# Designing a minibinder against a putative acetyltransferase

The target is a putative acetyltransferase from Fructilactobacillus fructivorans.

Target sequence: MADDEITIRAANSKDAAPLIKLMKQLSKESKNFTTDVQVDQLTAETEAQAIDAVNATGTNLIMVAVAGTKLIGVLSISQVAPTVGELGVAILSDYQDMGLGTYLIQEAIDWIANFSQLDELTLSVLKTNQGAFRLYKKLGFVVTGQDDHVIEMKMNIKKG

Starting binder: SKINLKDAEIGFALLRLILLYIAYNEPKGEKIYEIEMTDKQRKKAYMFLKSVGFDADEVLSRIQ

In silico complex, binder last:
Amino acid sequence: MADDEITIRAANSKDAAPLIKLMKQLSKESKNFTTDVQVDQLTAETEAQAIDAVNATGTNLIMVAVAGTKLIGVLSISQVAPTVGELGVAILSDYQDMGLGTYLIQEAIDWIANFSQLDELTLSVLKTNQGAFRLYKKLGFVVTGQDDHVIEMKMNIKKG
Amino acid sequence: SKINLKDAEIGFALLRLILLYIAYNEPKGEKIYEIEMTDKQRKKAYMFLKSVGFDADEVLSRIQ
Repeated sequence: MADDEITIRAANSKDAAPLIKLMKQLSKESKNFTTDVQVDQLTAETEAQAIDAVNATGTNLIMVAVAGTKLIGVLSISQVAPTVGELGVAILSDYQDMGLGTYLIQEAIDWIANFSQLDELTLSVLKTNQGAFRLYKKLGFVVTGQDDHVIEMKMNIKKG
Repeated sequence: SKINLKDAEIGFALLRLILLYIAYNEPKGEKIYEIEMTDKQRKKAYMFLKSVGFDADEVLSRIQ
């Protein structure tokens, strides 16, 4: 029986079109998004330039999870202070609960430690998303604050 | 058309792509992008755009 192998790698400019497709599907699956014409306006040409610009920074990252030729997950690190990055991760519902979130985040932590000037990773997680909260706790994130809806967490990254 | 980005889990990853799309596109007359962002999200967007090398004030001026 043919099984698709799942791989994780940094995005490149050739991922622009499939990344837009992934983001459209994620927006349809998530009750955290409303349907949005602006997602429909994204173009492969513009996002290819954007991916190249992100890759050139050394402090921002886009990683993708790939099954065969299909992008099924995305992780981003966005610089929000001189040595602080903010984590975002999203995985298509059909591929959740396979340990993929853990794998993506661990690869990102390795990237931060070995290839960036960042030394701290932050995130926000909905209080109602207990599964994600437990995952982040298991990975070593600690709570730094919260409001009515969101828990903020951080992890210090030891440089290699 | 609206993007609700109050919930940060998926929203910030998508916000990055949309911000870069806006940053790479010339203003089209009266085009203003409607993206609901908290003050905290707007501050993060500012730092992100700046980190990539854009004029963050100009890009964000096209978003309300």

All structures and effects on binding described here are computed predictions, not measurements.

## Step 1: E9K and L17I

Swapping the binder's E9 to lysine and L17 to isoleucine is computed to be unfavorable. In the starting design, E9 hydrogen-bonds to target N129 and the L126 backbone, while L17 rests against target L19, M23 and E47. Charge reversal or a β-branched side chain could disturb these first-helix contacts, but the variant has no reliable placement to inspect. The starting design remains the current lead.

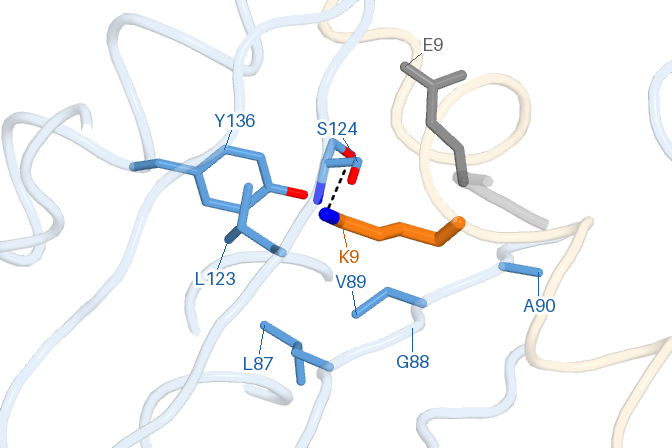
E9K near target G88, V89, S124 and Y136, with the old side chain gray, the new one orange and target residues blue. In every panel, a dashed line is a polar contact in that particular model; some don't hold up in repeat predictions, and the text doesn't count them.

## Step 2: Y24W and E34D

This pair is also computed to be unfavorable and is dropped. Binder Y24 lies against target Q49 and A50, and the backbone of binder E34 hydrogen-bonds to target Q38. Tryptophan may be too bulky for that helical surface, though the new binding mode is too uncertain to tell.

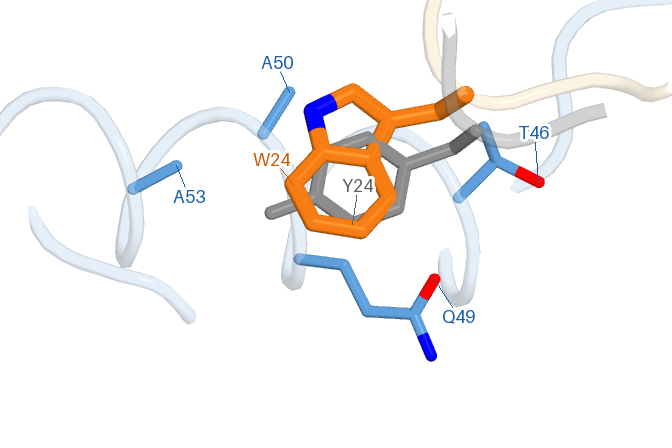
Y24W beside target T46, Q49, A50 and A53.

## Step 3: Y24F and M47Y

Together, these swaps are computed to be strongly favorable, and both enter the current lead. Binder F24 keeps the contacts with target Q49 and A50 and adds A53. On the binder's second helix, M47 reached only target V80, whereas Y47 spreads across Q79, V80, A81 and P82. Neighboring binder F48 gains a backbone hydrogen bond to target Q79, and binder R16 trades target S76 for a salt bridge with E47. Broader coverage by the rings plausibly helps, but their shares cannot be separated.

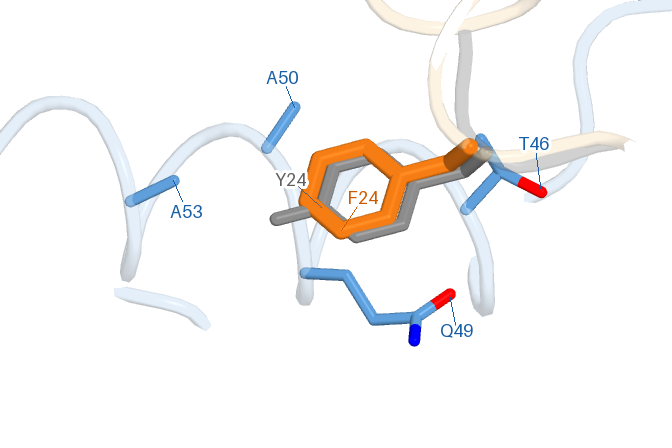
Y24F beside target Q49, A50 and A53.

## Step 4: F24M and Y47Q

Replacing both binder rings is computed to be strongly unfavorable, so they stay. The variant cannot be placed with confidence. Flexible chains may be poor substitutes for flat rings against the target's Q49–A53 patch and Q79–P82 stretch.

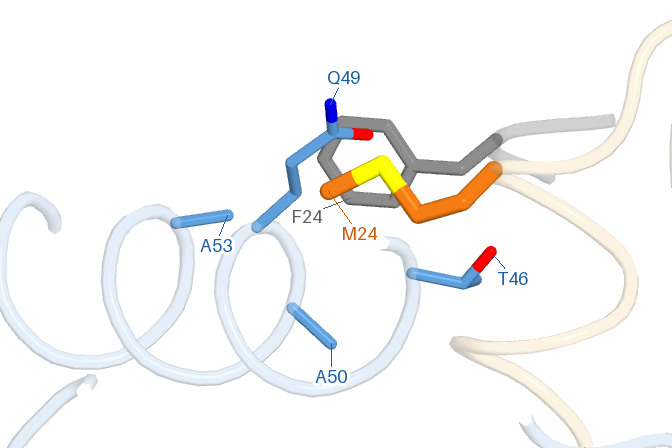
F24M near target T46, Q49, A50 and A53.

## Step 5: N4A and Y21S

The combination is computed to be strongly unfavorable and is discarded. Binder Y21 lay against target Q41, L42 and T46 and hydrogen-bonded to the Q41 backbone. Serine only grazes this region, suggesting it is too short. Binder residue 4, previously in faint contact with target N32–T34, now makes a backbone hydrogen bond to N129. The binder shifts, and its F12 loses target S78 and E86.

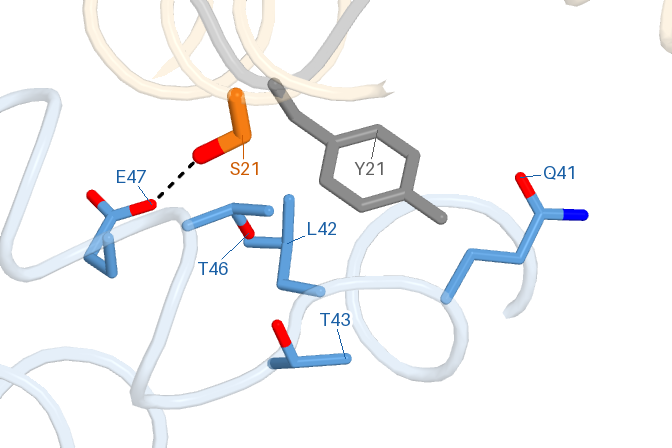
Y21S near target Q41, L42, T46 and E47.

## Step 6: I3E and N25H

These swaps are likewise computed to be strongly unfavorable, leaving the current lead unchanged. Binder I3 touched target Q38, but E3 lies by D97, G101 and L135. Binder H25 meets target T46 more fully than asparagine did. The binder moves, however, losing its E9 hydrogen bond to target N129 and its R16 salt bridge to target E47. New contacts need not compensate for a disturbed interface.

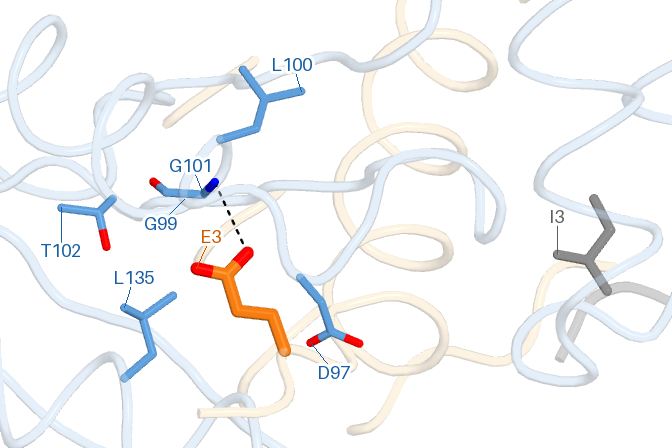
I3E near target D97, G101 and L135, with the old binder overlaid on the new pose.

## Step 7: K40M and V52T

Computed to be unfavorable, this pair is not kept. Methionine removes binder K40's salt bridge to target E152 and finds no lasting partner. Binder V52 rested on target A53, while the similarly sized but more polar threonine only brushes T57 and N60. Either loss could contribute.

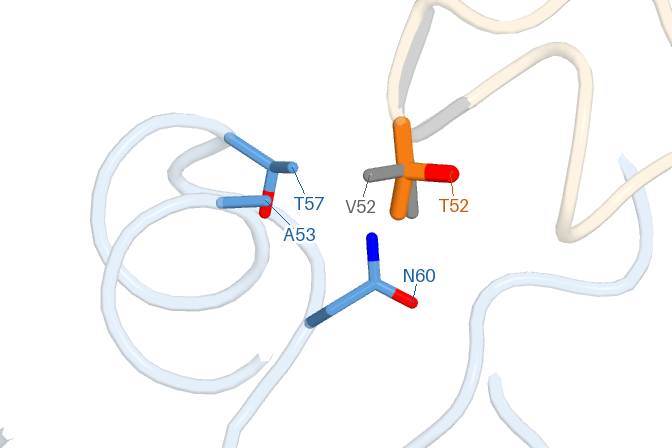
V52T near target A53, T57 and N60.

## Step 8: A8D and A13I

The two swaps are computed to be favorable and join the current lead. Binder A13 scarcely reached target M23 and S76. Isoleucine contacts both, plus G88, and probably fills space that alanine left empty. Binder residue 8 moves from target S124 and V125 to L126, while binder E9 exchanges its hydrogen bond with target N129 for one with Y136. Binder R16 loses its salt bridge to target E47, so the gain comes with some rearrangement.

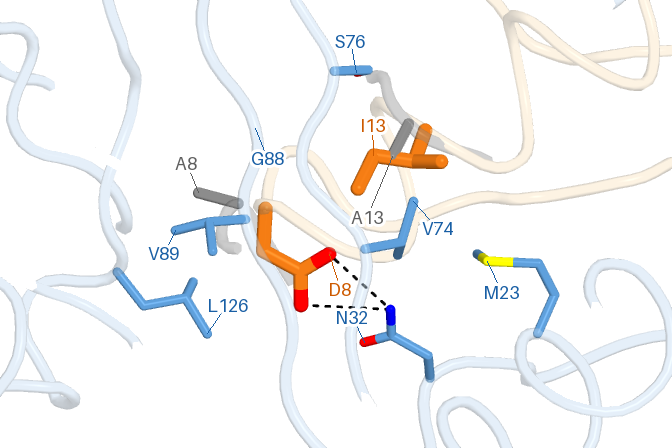
A13I and A8D with target M23, S76, G88 and L126.

## Step 9: E9Q and Y47F

This pair is computed to be roughly neutral and is not adopted. Binder Q9 replaces the hydrogen bond to target Y136 with bonds to the V89 and S124 backbones. Binder F47 covers the same target Q79–P82 stretch as tyrosine, suggesting that the ring matters more than its hydroxyl.

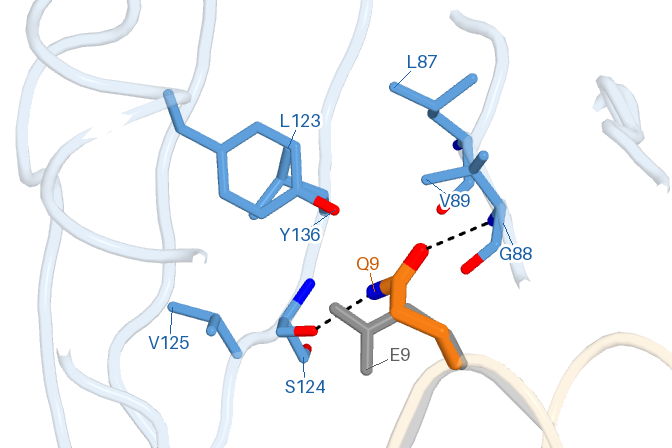
E9Q near target G88, V89, S124 and Y136.

## Step 10: K6Y and Y21Q

These swaps are computed to be favorable, and both are carried forward. Binder Y21 now touches only target L42 and T46. Glutamine keeps these contacts, adds Q41, and hydrogen-bonds to the T43 backbone and the T43 and T46 side chains. Its amide can both donate and accept hydrogen bonds, which seems to suit the start of this target helix. Binder residue 6 exchanges a contact with target N32 for a hydrogen bond to Q38, so it may contribute too.

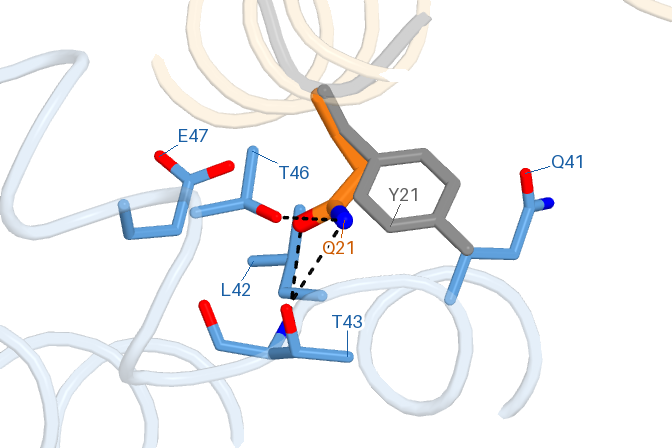
Y21Q among target Q41, L42, T43 and T46.

## Step 11: L14F and F24Y

The computed effect is about neutral, and the current lead stands. Binder L14 touches target T35 and V39, while phenylalanine reaches M23, F33, V39 and L42. Binder Y24 retains target T46, Q49 and A50 but loses A53. The changes may offset each other, or both may matter little.

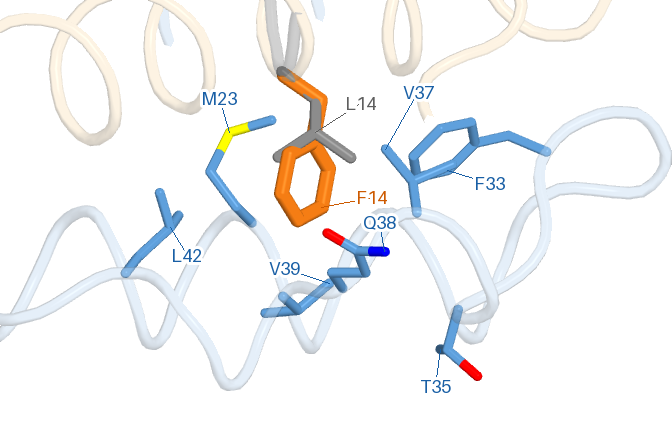
L14F among target M23, F33, T35, V39 and L42.

## Step 12: Q21Y and F24Q

This combination is computed to be unfavorable and is set aside. Tyrosine at binder position 21 still touches target Q41, L42 and T46 but forfeits the hydrogen bonds to T43 and T46. Binder Q24 keeps target Q49 and A50 but loses T46 and A53. The amide and ring appear better suited to their previous positions.

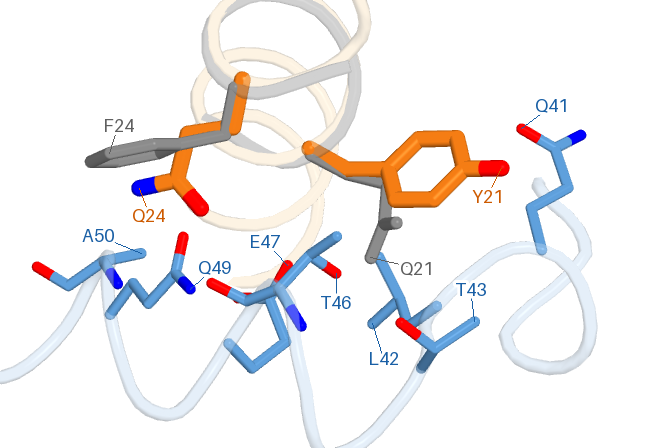
Q21Y and F24Q along target Q41, T43, T46, Q49 and A50.

## Step 13: I13W and F48Y

Enlarging these binder residues is computed to be strongly unfavorable, and neither swap is kept. Binder I13 sits among target M23, V74, G88 and V89, whereas tryptophan touches L19 and V74. The binder shifts, and its F12 loses target L87 and G88. Binder Y48 retains phenylalanine's contacts with target N60 and S78. Crowding at position 13 is the likelier explanation, although the added hydroxyl cannot be excluded.

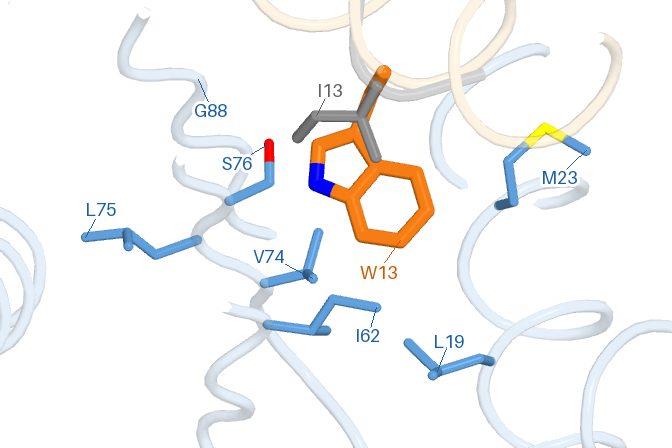
I13W near target L19, M23, V74 and G88.

## Step 14: S1I and K44M

The pair is computed to be strongly unfavorable, so the current lead is retained. Binder residue 1 loses its backbone hydrogen bond to target H149. Binder K44 lay against target V80 and formed a salt bridge with E86, while uncharged methionine touches only S78. The binder shifts and its K40 pairs with target E86 instead, hinting that this carboxylate favors a positive partner.

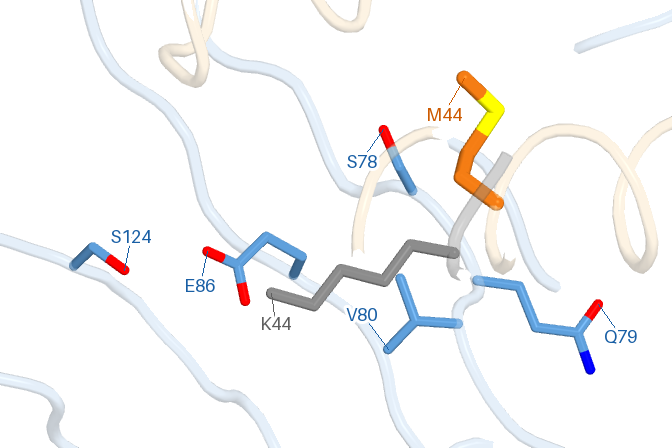
K44M near target S78, V80 and E86.

## Step 15: N25E and K40H

These swaps are computed to be roughly neutral and are not taken up. Binder residue 25 loses a marginal contact with target T46, and binder H40 loses the salt bridge to target E152. That bridge therefore looks dispensable, which casts more suspicion on V52T in step 7 without isolating it.

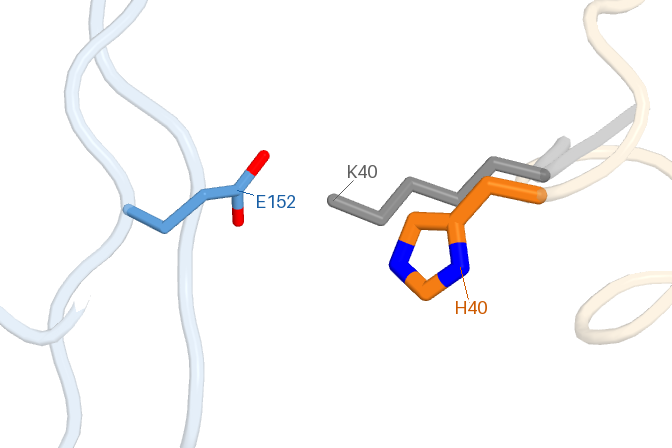
K40H near target E152.

## Step 16: I10F and N25G

Here too the computed effect is about neutral, and the current lead holds. Binder I10 touches target L26, and phenylalanine adds M23, S27 and T35. Binder G25 makes no lasting target contact, and binder I3 loses target L126. The contacts do not clearly explain why the wider coverage brings no gain.

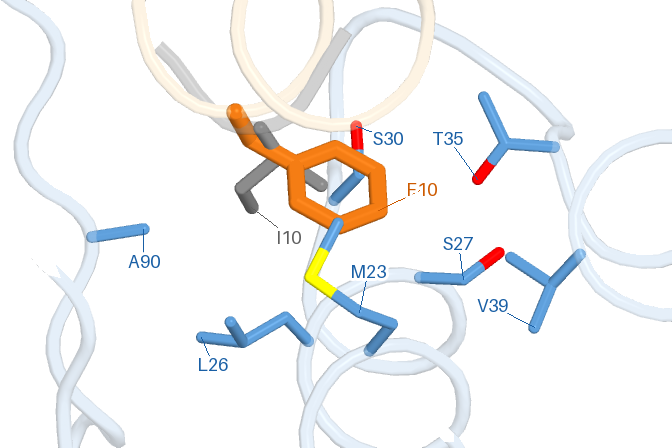
I10F among target M23, L26, S27 and T35.

## The resulting design

The best design comes from step 10 and carries K6Y, A8D, A13I, Y21Q, Y24F and M47Y. It is computed to be far more favorable than the start, with a confidently predicted interface.

Final binder: SKINLYDDEIGFILLRLILLQIAFNEPKGEKIYEIEMTDKQRKKAYYFLKSVGFDADEVLSRIQ

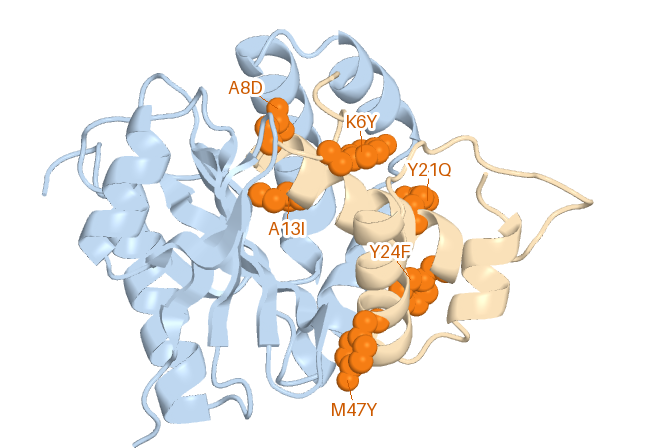
The final complex, with the target pale blue, the binder pale orange and side chains that differ from the start as orange spheres.

## What this target wants

Because every swap came paired with another, these preferences are inferences. On the binder's first helix, the predictions favor a medium-sized hydrophobic residue at 13, against target M23, V74 and G88. They favor glutamine at 21 to hydrogen-bond with target T43 and T46, and phenylalanine at 24 along target T46–A53, where tyrosine also appears tolerated. Binder Y6 and D8 accompany the gains, touching target Q38 and L126.

On the second helix, the predictions favor tyrosine or phenylalanine at 47 over target Q79–P82, lysine at 44 beside target E86, and valine at 52 against target A53. Binder position 40 looks less demanding, and larger rings at 10 and 14 bring no evident benefit.

The predictions argue against tryptophan at binder positions 13 or 24, serine at 21, flexible chains replacing the rings at 24 and 47, and removing the charge at 44. Lysine at 9 and glutamate at 3 also warrant caution.